Student: The target is KLLA0A02431p, a Kluyveromyces protein. Its site spans helices, strands and loops rich in acidic residues.

Target: MDIDWESAHHELLQFLIHEVKEYLSFDPNSTFYALALDIEFDHLRVSIALNTIAKHERILKQYYLGDETNSEEKFDIKYNTGDWEDGIFANKFLVDSETFDNFTRVASDEQVESVNAKFRATAWSVLKKFVDTNEYESIPKVRPFVAFVIDHDEEVEDALRLAKEAGTSEL

Starting minibinder: MLSEEEIKKILEEYEEEAIEGFEKYYPSLSKLASAYVDFLFENPDIKPDPKIIEVLEKAAENPEKFGKYKRRIKFILKAAKR

A model of the two together, with the target as the first chain:
């Protein structure tokens, strides 16, 4: 499986620009505290998610009926896309199913790790470029605002640390 | 947004694979389980199908694969047992 990572970077950046612009056109009254690229190695899927304080508070209310949460669990819920109310709004796969399935059938662990490392690096590189675009600036934001990449296996704390290092998190 | 019937139909098509080959089909089942968990979370009085409960229980036992849904799964399972 040979991926042109420069072409993938360009295509992903155009995907972000287009989909965020479209999403904001349909939701002109929301303000957001976080933007996530939710990535999965399976078929090299990149998903875009945005969340609002109001949605986050509704999820907290449902989980705890307004009674009790610890601060660590609250923080994890806030930045875990699996807890966001309809947060993911767009998906892109970098490879077709047959190509990916054939690769995983025969690839060594080293080959899988190499592709995954390039995939993760490409996702971060795209996000770093996206935060300099007019479309990113157009996102109505509640501060501090966080833009980050998170993998299925990744702890929220690790993803947010990387976002701070990348200069995409105001936390 | 998918209806209850649409979500149930999709999960029934993956039911055997979810129970028997969970780790092989994990990414696809994770996506389907998320859709079903969201539906049940919004409708807490609806009891999940017993086979779907089994799939959710298997998912809860694998936090490395389904960890981002752990709270939603836990809520649905608790509601289903009341």
């Amino acid at each position: 499986m040979d991926i042109d990572w420069e072409s993938a970077h360009h295509e992903l950046l155009q995907f972000l620009i287009h989909e965020v612009k479209e999403y904001l056109s349909f939701d002109p009254n929301s303000t957001f505290y976080a933007l996530a690229l939710d990535i999965e190695f399976d078929h090299l899927r990149v998903s875009i998610a945005l969340n609002t304080i109001a949605k986050h508070e509704r999820i907290l209310k449902q989980y705890y009926l307004g009674d009790e949460t610890n601060s660590e669990e609250k923080f994890d819920i806030k930045y875990n896309t699996g807890d966001w109310e309809d947060g993911i709004f767009a998906n892109k796969f970098l490879v077709d199913s047959e190509t990916f399935d054939n690769f995983t059938r025969v690839a060594s662990d080293e080959q899988v790790e190499s592709v995954n490392a390039k995939f993760r690096a490409t996702a971060w590189s795209v996000l770093k470029k996206f935060v300099d675009t007019n479309e990113y600036e157009s996102i109505p934001k509640v501060r501090p605002f966080v833009a980050f990449v998170i993998d299925h296996d990744e702890e929220v704390e690790d993803a947010l640390r990387l976002a701070k290092e990348a200069g995409t998190s105001e936390l | 947004m998918l209806s209850e019937e649409e979500i149930k139909k999709i999960l029934e098509e993956y039911e055997e694979e979810a129970i028997e080959g969970f780790e092989k089909y994990y990414p696809s089942l994770s996506k389907l389980a998320s859709a079903y968990v969201d539906f049940l979370f919004e409708n807490p009085d609806i009891k999940p199908d017993p086979k779907i409960i089994e799939v959710l229980e298997k998912a809860a036992e694998n936090p490395e694969k389904f960890g981002k849904y752990k709270r939603r799964i836990k809520f649905i399972l608790k509601a289903a047992k009341r």

Tutor: All structures and changes in binding here are predictions, not measurements.

Student: What about changing the binder's tyrosine 26 to glutamine and lysine 65 to glutamine? Both sit in loops; only Lys65 grazes the target, at His152.

Tutor: Predicted binding is about the same, so the starting design stays. Gln65 still grazes His152.

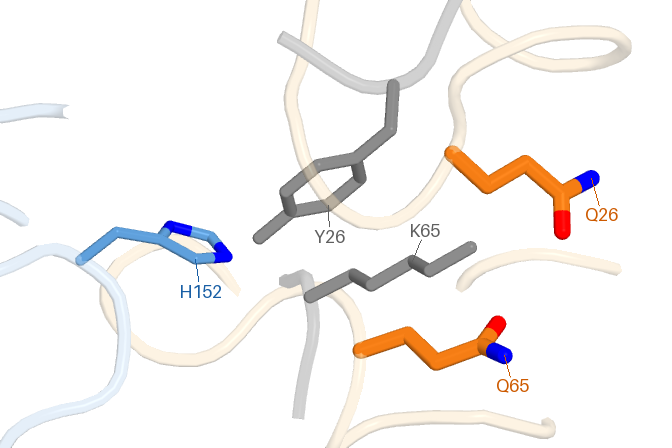
Tyrosine 26 to glutamine and lysine 65 to glutamine, with target His152; old side chains are gray, new ones orange, target residues blue. The close-ups each come from a single predicted structure, whose polar contacts are dashed; the description keeps to bonds found in a majority of the models.

Student: And serine 28 to tyrosine with arginine 72 to lysine? Loop residue Ser28 makes no lasting contact. Arg72, in helix 4, lies against target Tyr63 and hydrogen-bonds to the Gly82 and Trp84 backbones.

Tutor: This variant is predicted to bind more tightly and becomes the best design so far. Lys72 keeps those contacts and adds target Asp83, while Tyr28 brushes target Glu40 and Asp42. Either replacement could be responsible.

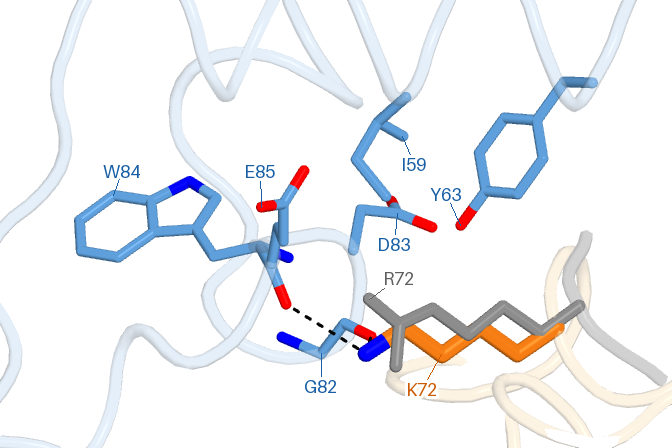
Arginine 72 to lysine, with target Tyr63, Gly82, Asp83 and Trp84.

Student: From there, tyrosine 28 to aspartate, at that light contact, and alanine 60 to valine, off the interface in helix 3?

Tutor: Expected binding hardly changes, and neither is kept. Asp28 loses the contact, suggesting it contributed little.

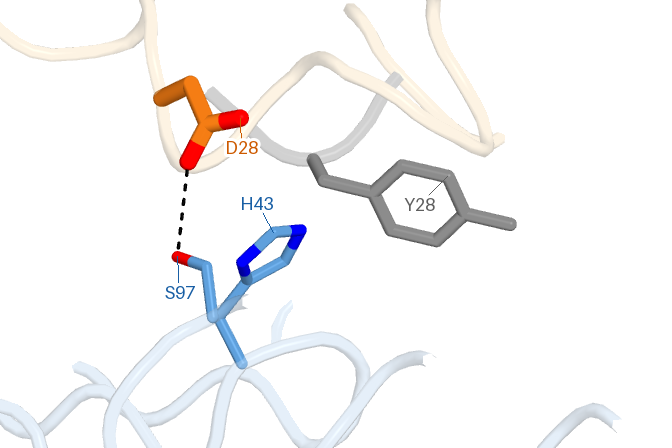
Tyrosine 28 to aspartate, with target His43 and Ser97, the old binder overlaid on the new pose.

Student: Phenylalanine 22 to isoleucine in helix 1, and aspartate 45 to glutamate in a loop? Neither engages the target.

Tutor: Predicted binding is similar, so both are dropped. The new residues make no lasting contact either.

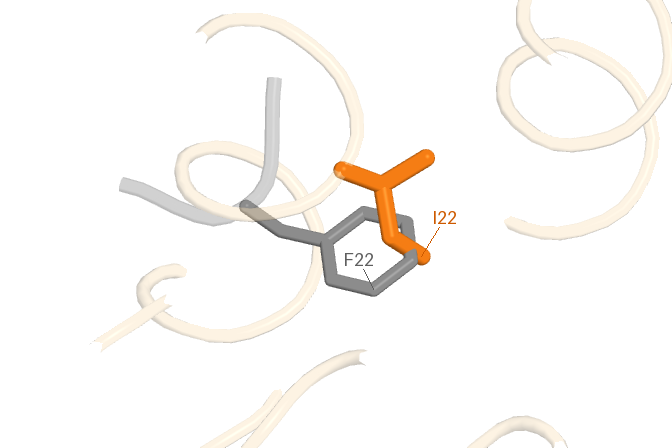
Phenylalanine 22 to isoleucine, with no target residue nearby.

Student: Lysine 65 to glutamine with arginine 71 to lysine? Lys65 is now free. Arg71, in helix 4, rests against target Tyr63 and Ile77 and forms salt bridges with Glu73, Asp76 and Asp83.

Tutor: This is expected to be a much weaker binder, with no reliable pose. Lysine keeps the charge, but probably cannot span those carboxylates as arginine's broad guanidinium group does.

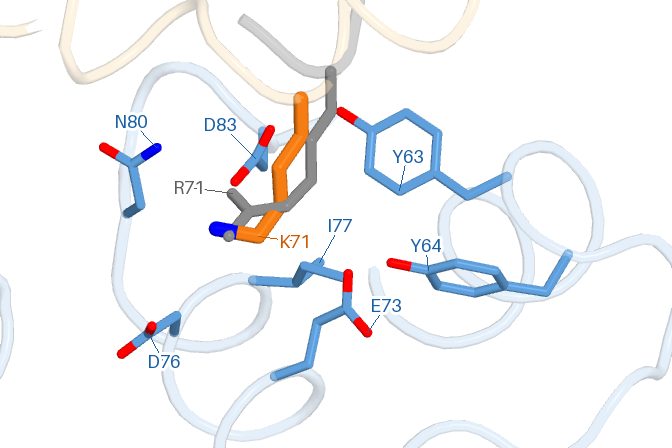
Arginine 71 to lysine, with target Glu73, Asp76 and Asp83.

Student: Lysine 68 to asparagine and lysine 72 to proline? Loop residue Lys68 pairs with target Asp38 near Arg45, touches Gly82 and makes a backbone hydrogen bond to Asn80. Lys72 meets target Tyr63 and the Gly82 loop.

Tutor: The variant is predicted to bind far more weakly, and its placement is uncertain. Asparagine cannot form the salt bridge, and proline may distort helix 4.

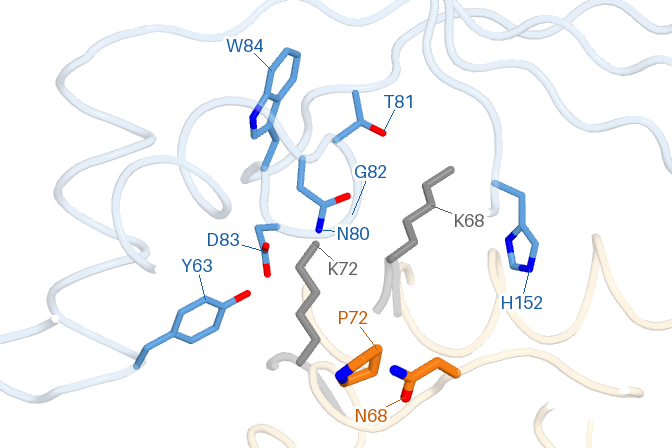
Lysine 68 to asparagine and lysine 72 to proline, overlaid on the earlier pose, with target Tyr63, Asn80 and Gly82.

Student: Lysine 68 to arginine and arginine 71 to glycine, both at salt bridges?

Tutor: A much weaker binder is expected, without a dependable pose. Glycine's lack of a side chain is the likely cause, though Arg68 cannot be judged separately.

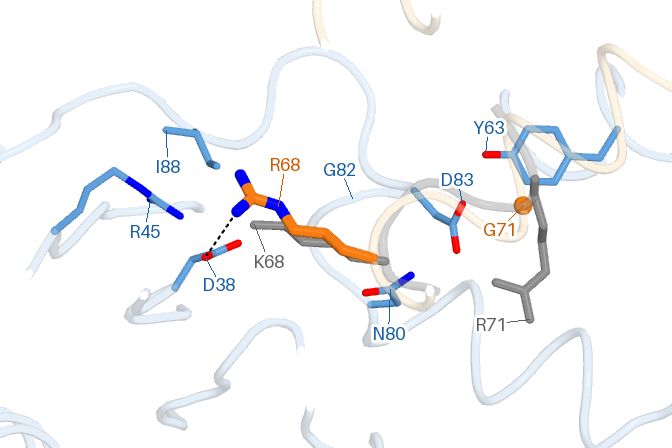
Lysine 68 to arginine and arginine 71 to glycine, with target Asp38, Tyr63 and Asp83.

Student: Arginine 71 to isoleucine at the acidic cluster, with phenylalanine 75 to tyrosine, where helix 4 skims target Gln62?

Tutor: It is predicted to bind much more weakly, leaving its contacts unclear. Isoleucine might pack, but offers the carboxylates no partner.

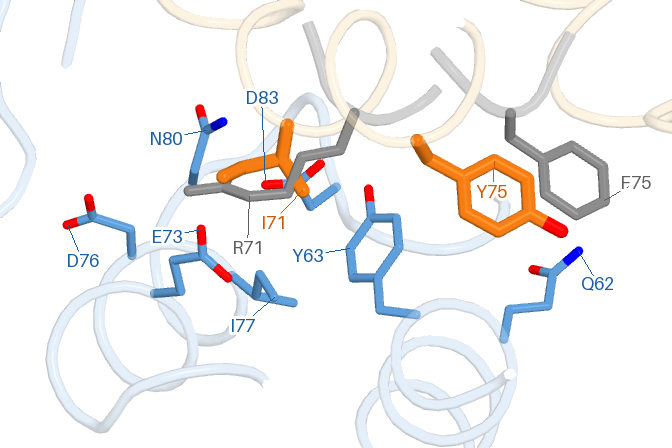
Arginine 71 to isoleucine and phenylalanine 75 to tyrosine, with target Gln62, Tyr63 and Asp76.

Student: Glutamate 64 to glutamine, at a free loop position, and lysine 72 to glutamate, against target Asp83?

Tutor: Expect a far weaker binder, with no settled pose. Asp83 and the nearby backbone oxygens probably repel glutamate.

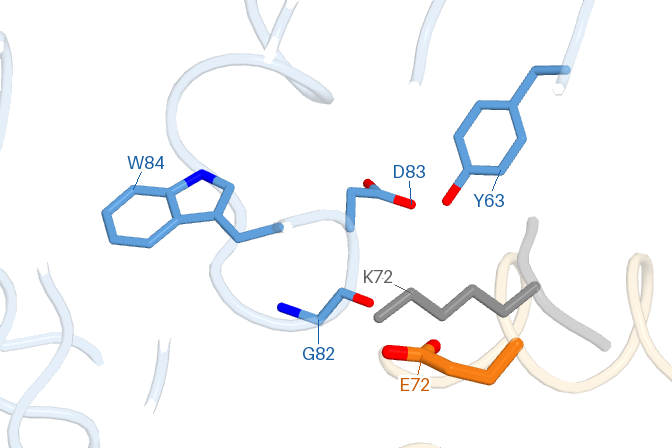
Lysine 72 to glutamate, overlaid on the earlier pose, with target Tyr63 and Asp83.

Student: Glutamate 64 to serine, off the interface, with arginine 71 to lysine at the acidic cluster?

Tutor: This variant is predicted to bind more weakly and cannot be placed reliably. Again, charge alone seems insufficient at 71.

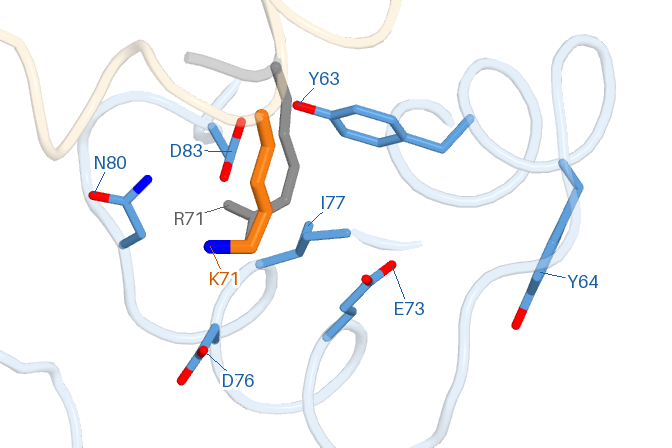
Arginine 71 to lysine, with target Tyr63, Glu73 and Asp76.

Student: Methionine 1 to leucine at the free terminus, and lysine 72 to serine beside target Tyr63?

Tutor: A weaker binder is expected, its pose uncertain. Serine is probably too short to reach the target's backbone.

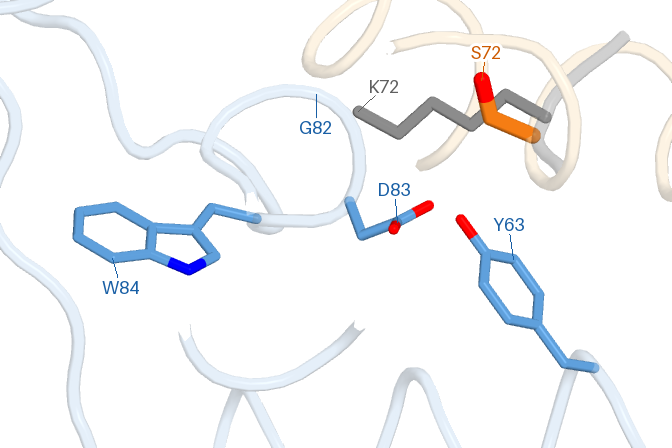
Lysine 72 to serine, with target Tyr63, Gly82 and Trp84.

Student: Proline 27 to lysine in a loop, lysine 31 to isoleucine and serine 34 to arginine in helix 2, plus arginine 71 to glutamate? Only Arg71 holds the target.

Tutor: The combination is predicted to bind far more weakly, with no trustworthy pose. Glutamate facing the acidic cluster likely turns attraction into repulsion.

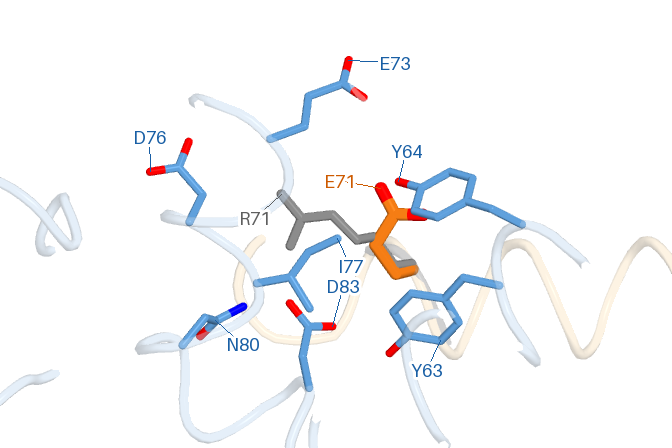
Arginine 71 to glutamate, with target Glu73, Asp76 and Asp83.

Student: Tyrosine 69 to threonine, in a loop, and lysine 72 to tryptophan? Both old residues contact target Gly82.

Tutor: That is expected to be a much weaker binder, with unresolved contacts. Threonine may lose packing, while tryptophan is bulky and lacks lysine's charged tip.

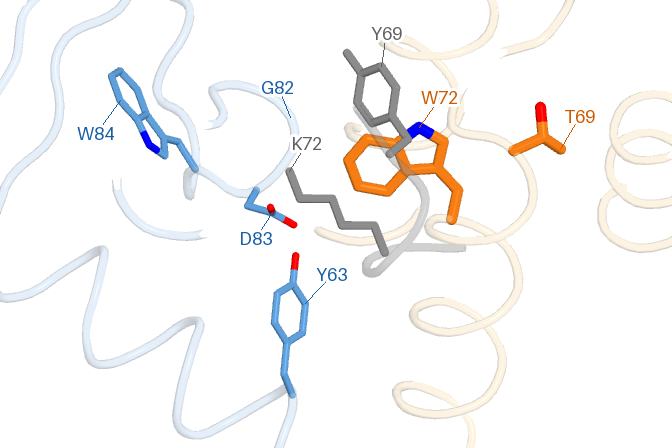
Tyrosine 69 to threonine and lysine 72 to tryptophan, overlaid on the earlier pose, with target Tyr63 and Gly82.

Student: Lysine 31 to asparagine, lysine 65 to methionine, lysine 72 to glutamate and phenylalanine 75 to tryptophan? Only the latter two touch the target, at the Gly82 loop and Gln62.

Tutor: It is predicted to bind much more weakly, and no clear pose emerges. Charge reversal at 72 is again the main suspect.

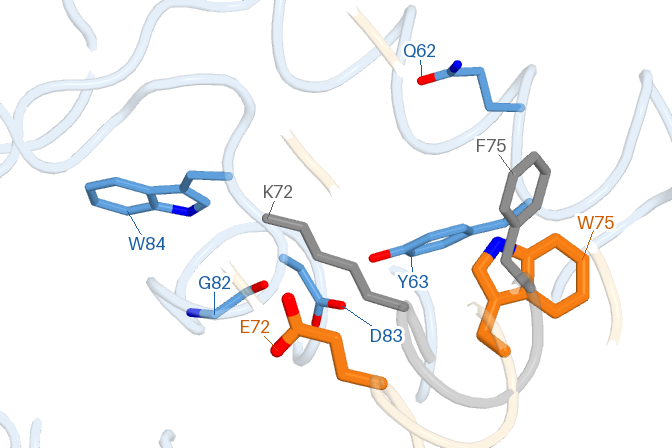
Lysine 72 to glutamate and phenylalanine 75 to tryptophan, overlaid on the earlier pose, with target Gln62 and Asp83.

Student: Phenylalanine 39 to leucine in helix 2, and aspartate 49 to arginine in a loop? Neither has a lasting target contact.

Tutor: This is expected to be a much stronger binder, and becomes the best design so far. Neither new residue engages the target, so their contacts don't explain it, but the pose shifts. Binder Met1 hydrogen-bonds to target Glu85, while Lys31 forms a salt bridge with target Asp86 and Ser34 bonds to its backbone. Binder Glu42 escapes Asp86's like charge, which may help, although Phe41 leaves target Ile59 and Tyr63.

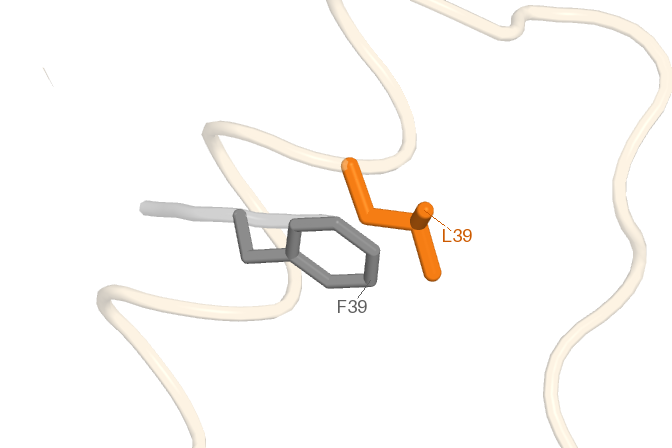
Phenylalanine 39 to leucine, the old binder overlaid on the new pose, with no target residue nearby.

Student: Building on that, phenylalanine 41 to aspartate and arginine 71 to glutamine? Phe41, in helix 2, leans on target Gln62 and Leu65; Arg71 retains its salt bridges.

Tutor: The variant is predicted to bind far more weakly, with doubtful placement. It plausibly loses both hydrophobic packing and charge pairing.

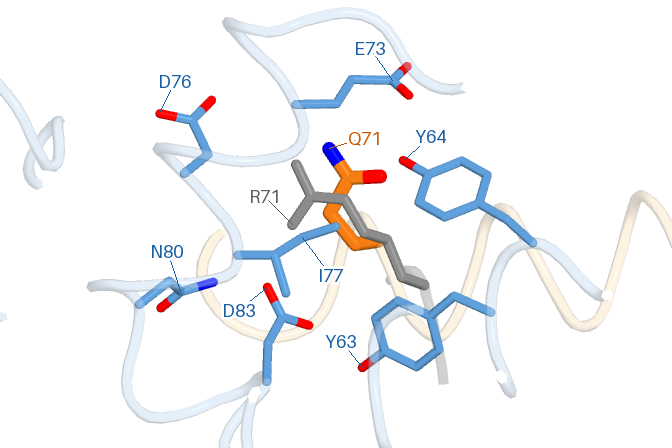
Arginine 71 to glutamine, with target Glu73, Asp76 and Asp83.

Student: Arginine 71 to asparagine and lysine 72 to valine, both against target Tyr63 and Asp83?

Tutor: A far weaker binder is expected, lacking a reliable pose. These short, neutral residues probably cannot replace the salt bridges and hydrogen bonds.

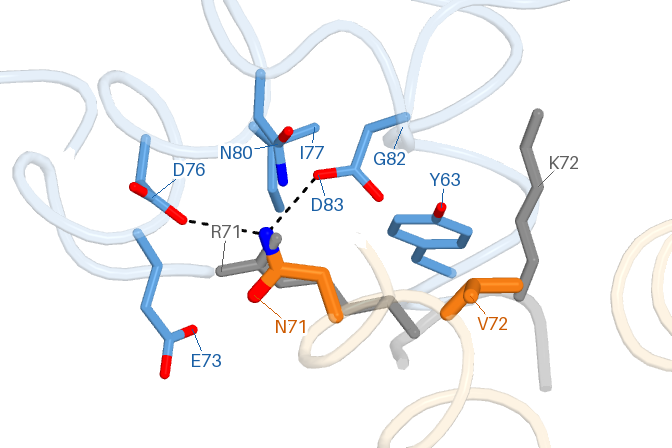
Arginine 71 to asparagine and lysine 72 to valine, with target Tyr63 and Asp83.

Student: Tyrosine 26 to serine, serine 30 to alanine, aspartate 38 to alanine and valine 55 to threonine? Tyr26 now touches target Glu40 and hydrogen-bonds to Asp42. The binder's Asp38, in helix 2, hydrogen-bonds to target Gln62 but lies near Glu85. Ser30 in helix 2 and Val55 in helix 3 are unengaged.

Tutor: This variant is predicted to bind much more tightly and is kept. The pose shifts: Ala30 nestles against target Gly82, Ala38 grazes Gln62, and Ser26 and Thr55 make no lasting contact. Binder Tyr25 gains target Glu40 and Tyr28 gains Ile88, while the recent bonds from Met1, Lys31 and Ser34 disappear. New packing and less repulsion from Glu85 may help, but no replacement is isolated.

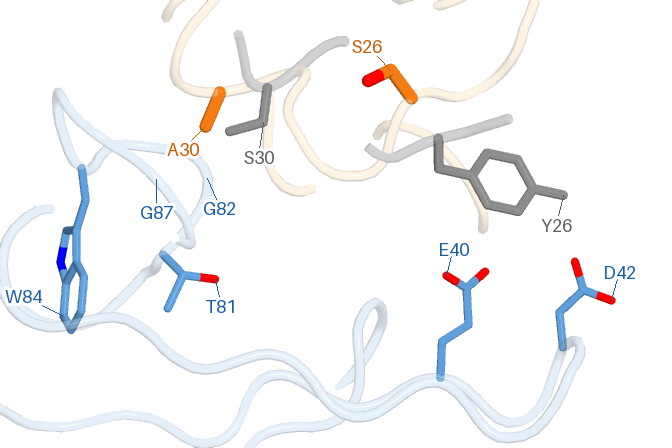
Tyrosine 26 to serine and serine 30 to alanine, with target Glu40, Asp42 and Gly82.

Student: Which design is best overall?

Tutor: That one, predicted to bind far more tightly than the start. It carries Ser26, Tyr28, Ala30, Ala38, Leu39, Arg49, Thr55 and Lys72.

Final design: MLSEEEIKKILEEYEEEAIEGFEKYSPYLAKLASAYVALLFENPDIKPRPKIIETLEKAAENPEKFGKYKRKIKFILKAAKR

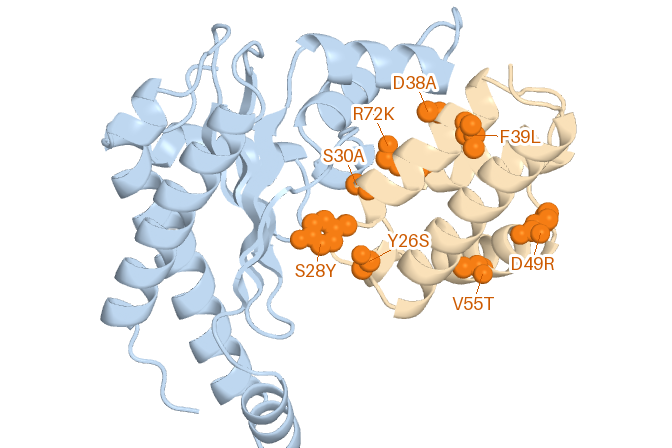
The final complex, target pale blue and binder pale orange, with changed side chains as orange spheres.

Student: What does this target want from a binder?

Tutor: The predictions favor arginine at 71, bridging target Glu73, Asp76 and Asp83, and a long, positive residue at 72, beside target Tyr63 and the loop backbone. Around them, the best model has Lys68 paired with target Asp38, Tyr69 and the small Ala30 on Gly82, Phe41 on Gln62 and Leu65, and tyrosines 25 and 28 hydrogen-bonding to Glu40 and Asn91.

The predictions argue against replacing Arg71, even with lysine, and against acidic, short or bulky aromatic residues or proline at 72. Acidic side chains near target Glu85 and Asp86 may also be worth avoiding. Since replacements always came in groups, each preference remains an inference.